# Editing a minibinder against a DUF2442 domain-containing protein

The target is a DUF2442 domain-containing protein from Bacillota.

Target sequence: MRILKVTPNDDYSILIEFEGGDNILFNMQRLVNTIRYSSLKDIERFKNIRIEDKTIFWQEVDSSKENMMPIMLTLDNILFALRD

Starting binder: SIFPSREEILEMIRKLIEVYKDDPIIFKAAIETYNKVRDNPSLTDKERFIALNDLLFLISLREQ

Every structure and binding effect described here is predicted by computer, not measured.

## Phe49Ser/Asn53Ile/Phe57Met

These edits sit in binder helix 3. Phe49 rests on target Met69, Pro70 and Met72, Asn53 hydrogen-bonds to target Asn77, and Phe57 nestles among target Leu31, Tyr37, Leu73, Asn77 and Ala81. Introduced into this binder, the trio is a large predicted setback for binding. No reliable pose emerges, plausibly because two aromatic anchors go at once. The starting design remains the incumbent, the best so far, on which each variant is built.

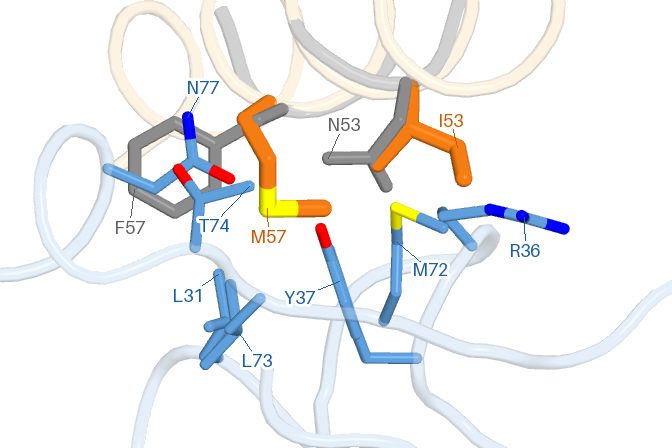
Phe57Met and Asn53Ile laid onto the earlier pose near target Tyr37, Met72 and Asn77, with old side chains gray, new ones orange and target residues blue. Each close-up shows one of several predicted models, with close polar atoms joined by dashes; the discussion ignores those that don't recur across predictions.

## Ile2Leu/Phe57Ile/Glu63Gln

Besides Phe57, this changes binder Ile2, a loop residue grazing target Met68 and Pro70, and Glu63, which touches target Thr34 and hydrogen-bonds to the Ile35 backbone. The variant is predicted to be affinity-lowering. Ile57 misses target Leu31 and Ala81, and Gln63 holds no lasting contact. Isoleucine may underfill the ring's site, though its effect is not isolated.

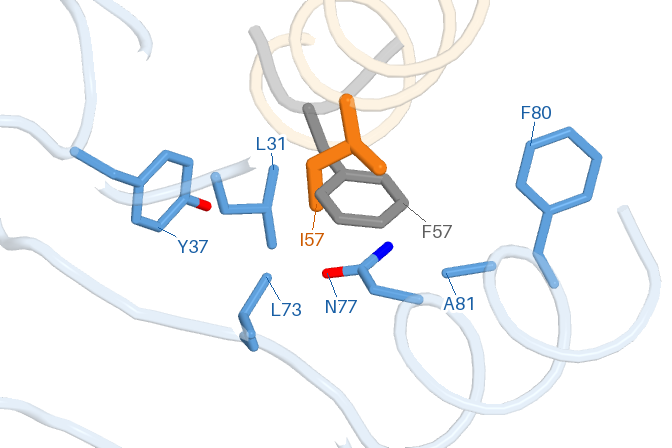
Phe57Ile among target Leu31, Tyr37, Leu73 and Ala81.

## Glu63Leu

Only binder Glu63 changes, beside target Thr34 and Ile35 at the end of helix 3. Glu63Leu on the target: a probable wash, by prediction. Leu63 keeps neither contact, and binder Gln64 loses its hydrogen bond to target Leu31, so these peripheral interactions look dispensable.

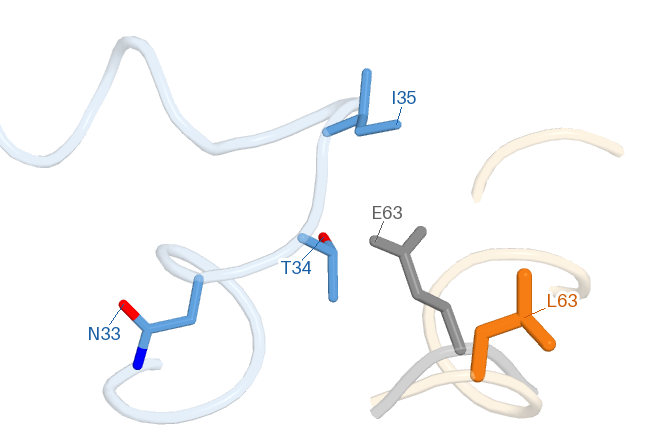
Glu63Leu beside target Asn33, Thr34 and Ile35.

## Ile2Pro/Lys15Ser/Asp39Asn

Binder Ile2 only brushes the target, while Lys15 in helix 1 and Asp39 in helix 2 have no stable contact with it. Under these edits, predicted affinity holds steady. None of the replacements engages the target, which probably explains the tolerance.

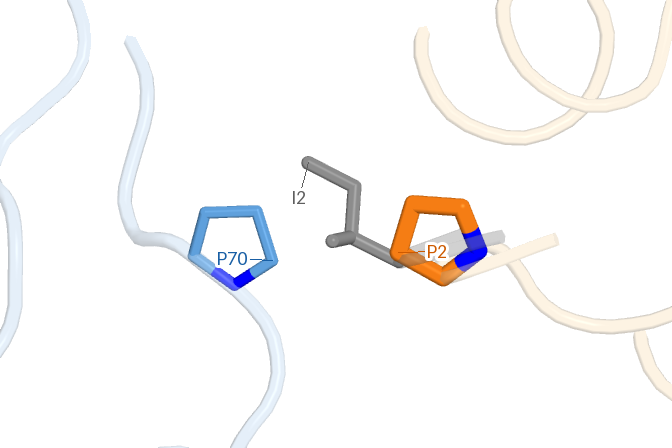
Ile2Pro near target Pro70.

## Ile2Met/Ile50Ala/Asn53Asp

Along with the loop's Ile2, this replaces binder Ile50 and Asn53, both against target Met72, the latter also bonded to target Asn77. For this variant, the computed strength of binding shrinks. Met2 skims target Met69, Ala50 loses contact, and Asp53 switches to a salt bridge with target Arg36. The charge pair apparently cannot repay the lost packing and hydrogen bond.

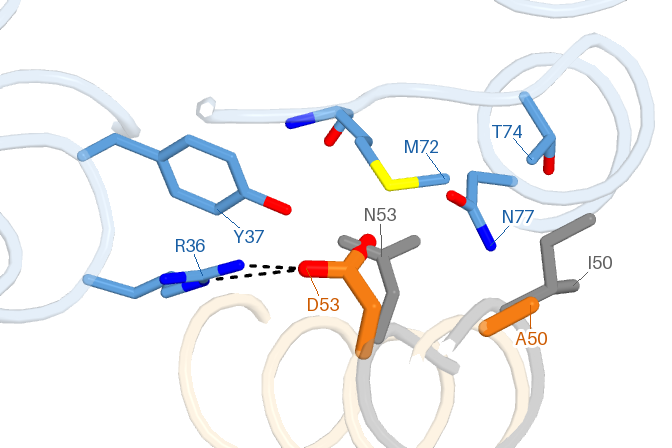
Asn53Asp and Ile50Ala near target Arg36, Met72 and Asn77.

## Leu56Phe

Binder Leu56, in helix 3, lies against target Arg36. Introduced here, Leu56Phe is a predicted improvement for binding. Phe56 keeps that partner, and binder Ser60 gains a hydrogen bond to target Thr34. A flat ring likely suits arginine better, offering a broad face and possible cation–π attraction. This becomes the incumbent.

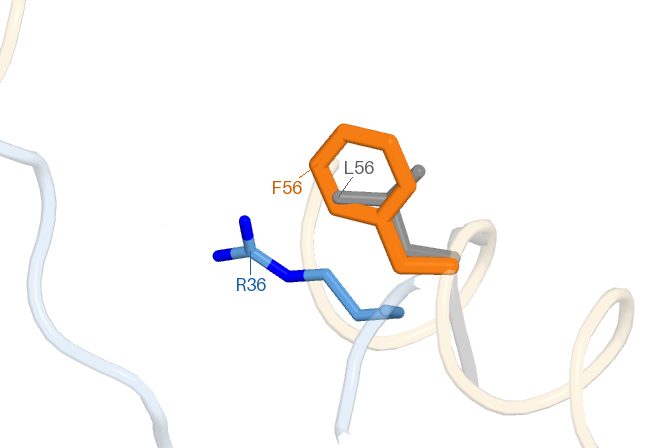
Leu56Phe beside target Arg36.

## Phe49Leu/Leu61Met/Glu63Ile

In helix 3, Phe49 covers target Met69, Pro70 and Met72, Leu61 meets target Phe80, and Glu63 meets target Thr34 and Ile35. The variant is computed to be strongly affinity-lowering. Met61 adds contacts, but Leu49 loses target Met69, Ile63 only grazes target Thr34, and binder Gln64 loses contacts too. Since position 63 tolerates leucine, the missing ring at 49 is a reasonable suspect.

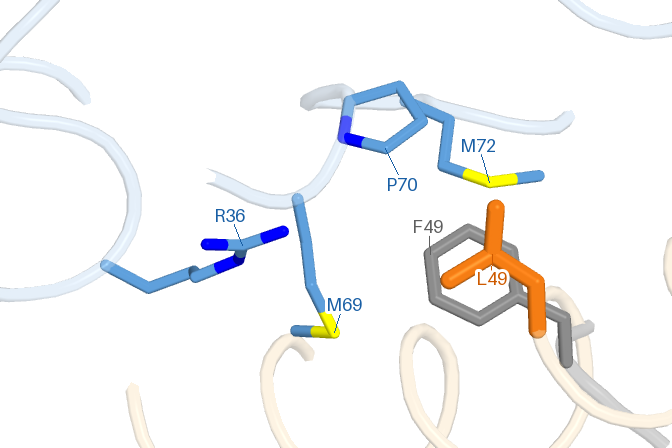
Phe49Leu near target Met69, Pro70 and Met72.

## Leu58Phe

Binder Leu58 lies in helix 3 without engaging the target. Leu58Phe on the target: an expected wash. The ring finds no partner either, suggesting that extra hydrophobic bulk achieves little out of the target's reach.

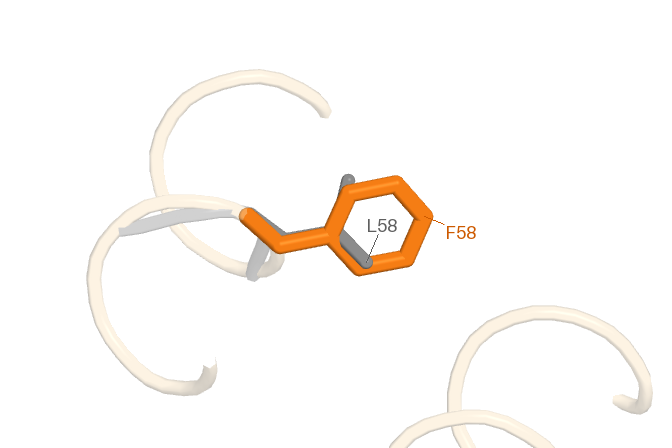
Leu58Phe, with no target residue close enough to draw.

## Lys46His/Asp54Leu/Glu63Val

Three polar links from helix 3 are involved: Lys46's salt bridge to target Glu52, and hydrogen bonds from Asp54 to target Asn77 and Glu63 to target Ile35. Under these edits, predicted affinity goes down sharply, and the binder cannot be placed with confidence. Leucine and valine side chains cannot hydrogen-bond and histidine is mostly uncharged, so all three links probably suffer.

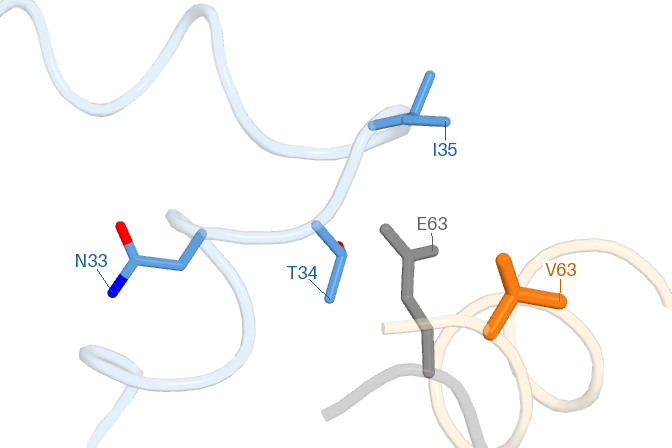
Glu63Val near target Asn33, Thr34 and Ile35.

## Ile2Asn

In the incumbent's N-terminal loop, Ile2 has no persistent target contact. For the Ile2Asn variant, the modelled strength of binding grows. Asn2 merely brushes target Asn67 and Met68, but binder Phe3 gains target Pro70, and binder Pro4 shifts from target Met69 to Met68. The benefit may come from the loop settling differently. Ile2Asn is carried forward.

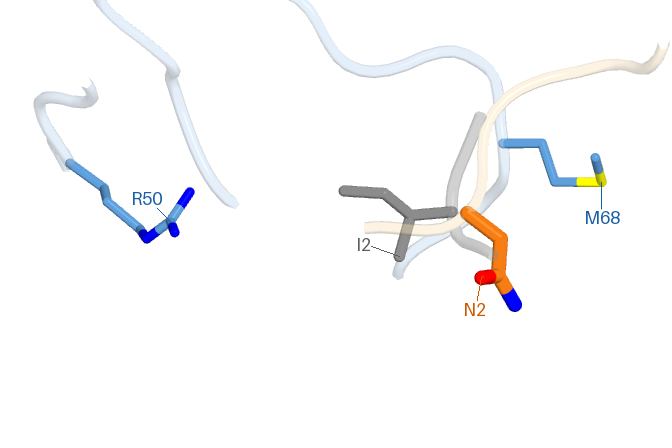
Ile2Asn near target Arg50 and Met68.

## Phe3Tyr/Pro4Leu/Asp54Asn

Binder Phe3 touches the target's own Phe57 and Pro70, Pro4 touches target Met68, and Asp54 hydrogen-bonds to target Asn77. Introduced together, the edits are a predicted improvement for binding. Tyr3 retains target Pro70, and Asn54 keeps the hydrogen bond. Leu4 lies against target Met68 and Met69 and bonds backbone to backbone with Met68. Proline lacks a backbone NH, so gaining one may help, although no edit is isolated. All three join the incumbent.

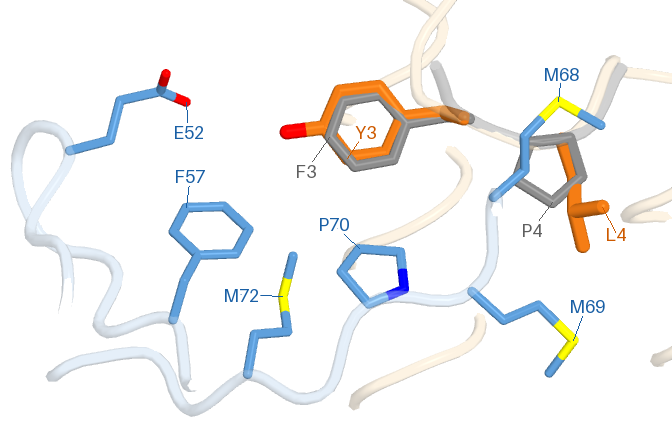
Phe3Tyr and Pro4Leu near target Phe57, Met68, Met69 and Pro70.

## Leu4Phe

Binder Leu4 contacts target Met68 and Met69 and makes the loop's backbone bond. Variant Leu4Phe is predicted to be strongly affinity-lowering. Phe4 keeps only Met69, and binder Tyr3, Ile50 and Phe57 each lose a contact. The ring seems too bulky for the loop to seat properly.

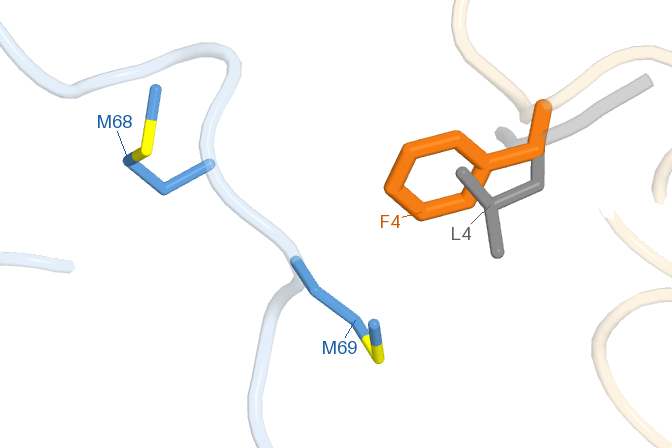
Leu4Phe beside target Met68 and Met69.

## Ser60Tyr

Binder Ser60, in helix 3, sits against target Thr34 and Tyr37, hydrogen-bonding to the threonine. Ser60Tyr on the target: probable impairment, as modelled. Tyr60 reaches target Leu31 but forfeits the bond, while binder Phe57 loses target Tyr37 and binder Asn53 changes hydrogen-bond partners. A large ring here likely displaces its neighbours.

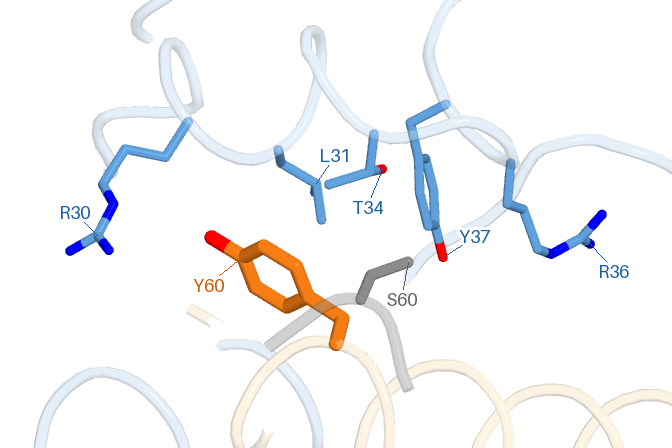
Ser60Tyr near target Leu31, Thr34 and Tyr37.

## Tyr3Trp/Lys46Arg/Phe56Gln

Binder Tyr3 rests on target Pro70, Lys46 pairs with target Glu52, and Phe56 now spans target Arg36 and Met69. Under these edits, computed affinity drops steeply. Arg46 preserves the salt bridge, and Gln56 hydrogen-bonds to target Arg36 but loses Met69. Trp3 moves to target Phe57 and Met72, and binder Leu4 loses its backbone bond. The shifted loop, the missing ring at 56, or both could be responsible.

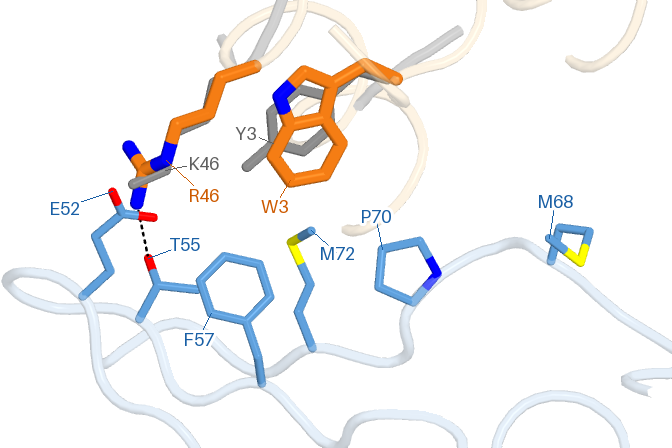
Tyr3Trp and Lys46Arg near target Glu52, Phe57, Pro70 and Met72.

## Leu4Glu/Phe57Leu/Glu63Tyr

Binder Leu4 lies on target Met68 and Met69, Phe57 fills the site around target Tyr37 and Leu73, and Glu63 borders target Thr34. For this variant, the predicted strength of binding shrinks greatly, leaving no trustworthy pose. A charge beside the methionines and a smaller anchor at 57 are both plausible causes.

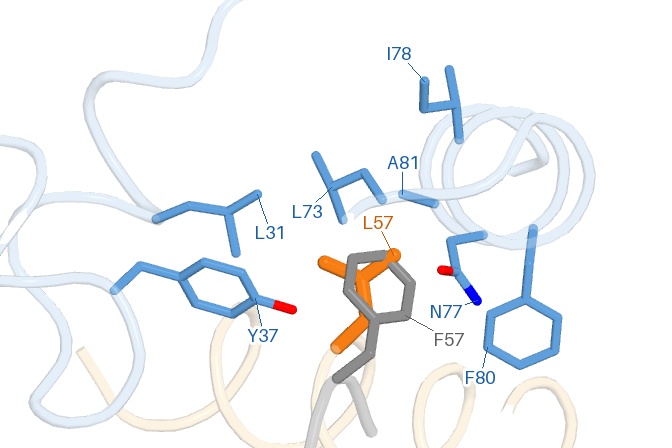
Phe57Leu among target Leu31, Tyr37, Leu73 and Asn77.

## Phe56Lys

Binder Phe56 bridges target Arg36 and Met69. Introduced alone, Phe56Lys is a major predicted setback for binding. There is no dependable pose to inspect, but lysine presumably sacrifices the ring's packing while bringing a positive charge up against the arginine.

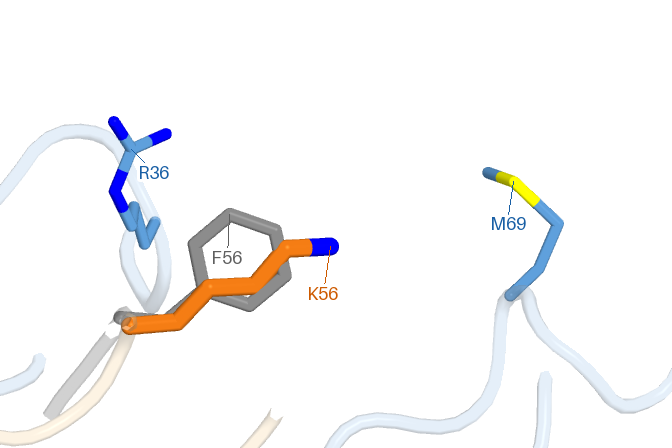
Phe56Lys near target Arg36 and Met69.

## Phe49Lys

Binder Phe49 covers the nonpolar patch of target Met69, Pro70 and Met72. Variant Phe49Lys is modelled as affinity-lowering. Lys49 keeps only Met69 and adds a hydrogen bond to the target's Met68 backbone, while binder Tyr3, Leu4 and Met12 lose contacts. A slim, charged chain seems a poor substitute for the broad ring.

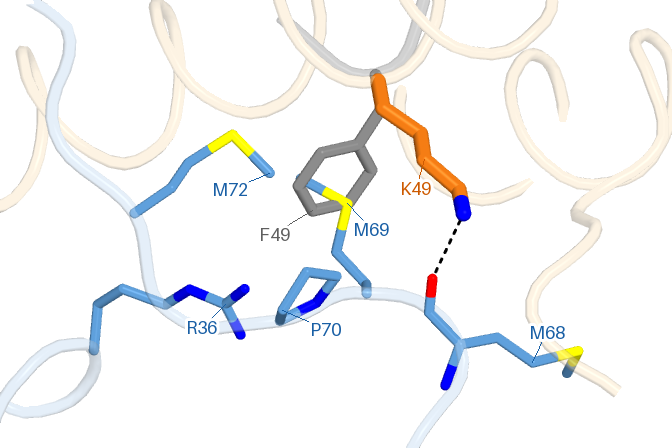
Phe49Lys near target Met68, Met69, Pro70 and Met72.

## Tyr3Ser/Ile50Leu/Leu61Val

Binder Tyr3, Ile50 and Leu61 touch target Pro70, Thr74 and Phe80, respectively. These edits on the target: an expected impairment. Ser3 and Leu50 make only glancing contact, Val61 makes none that lasts, and binder Leu4 loses its backbone bond. Several packing losses probably add up.

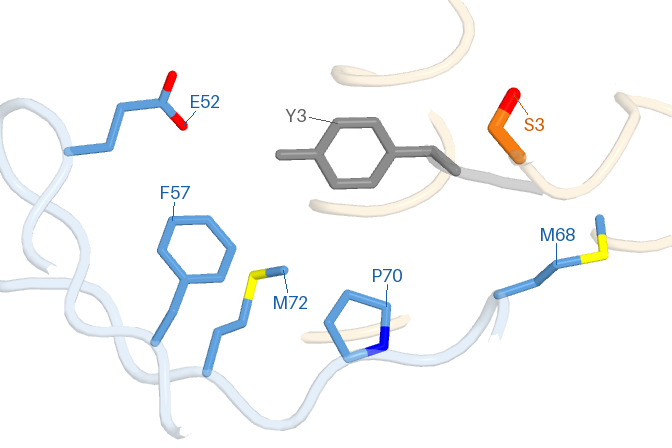
Tyr3Ser near target Phe57, Met68 and Pro70.

## Ser1Phe

Ser1, at the binder's N-terminus, just grazes target Met68. Under Ser1Phe, predicted affinity goes down sharply. Phe1 lands on target Phe57 and Pro70, while binder Tyr3 loses that proline and binder Leu4 lets go of target Met68. The new ring appears to compete with Tyr3 and unseat the loop.

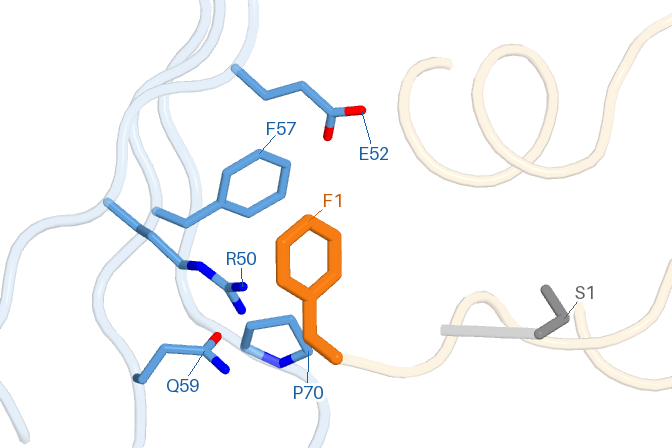
Ser1Phe near target Phe57 and Pro70, with the old binder laid onto the new pose.

## What this target wants from a binder

The best design carries Ile2Asn/Phe3Tyr/Pro4Leu/Asp54Asn/Leu56Phe and is predicted to bind far better than the start.

Final binder: SNYLSREEILEMIRKLIEVYKDDPIIFKAAIETYNKVRDNPSLTDKERFIALNNLFFLISLREQ

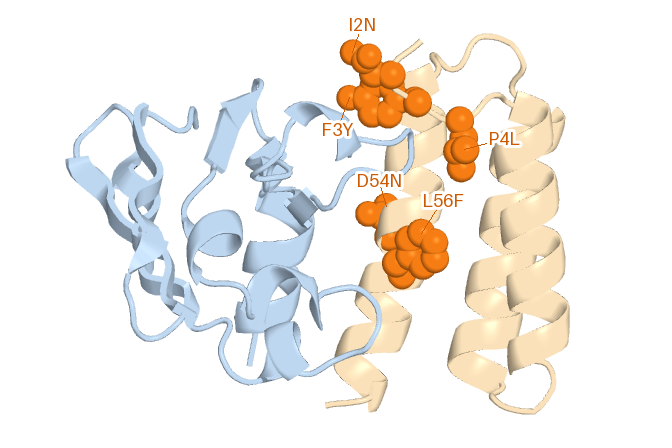
The final complex, with the target pale blue, the binder pale orange and side chains that differ from the start as orange spheres.

The predictions favor three aromatic residues on binder helix 3: Phe49 over target Met69, Pro70 and Met72, Phe56 against target Arg36, and Phe57 among target Leu31, Tyr37 and Leu73. Single edits support the first two, whereas the case for Phe57 rests on contacts and combined edits.

Around them, the favored binder keeps a small hydrogen-bonding Ser60, a positive charge at 46 for target Glu52, and polar Asn53 and Asn54 for target Asn77. Its Met12, Ile50 and Leu61 add nonpolar packing. Its N-terminal loop does best with Asn2, Tyr3 on target Pro70, and Leu4 bonded to the target's Met68 backbone. Binder positions 15, 39, 58 and 63 show some latitude.

The predictions argue against lysine at binder positions 49 or 56, smaller anchors, and bulky rings at 1, 4 or 60, where added size comes at the cost of neighbouring contacts.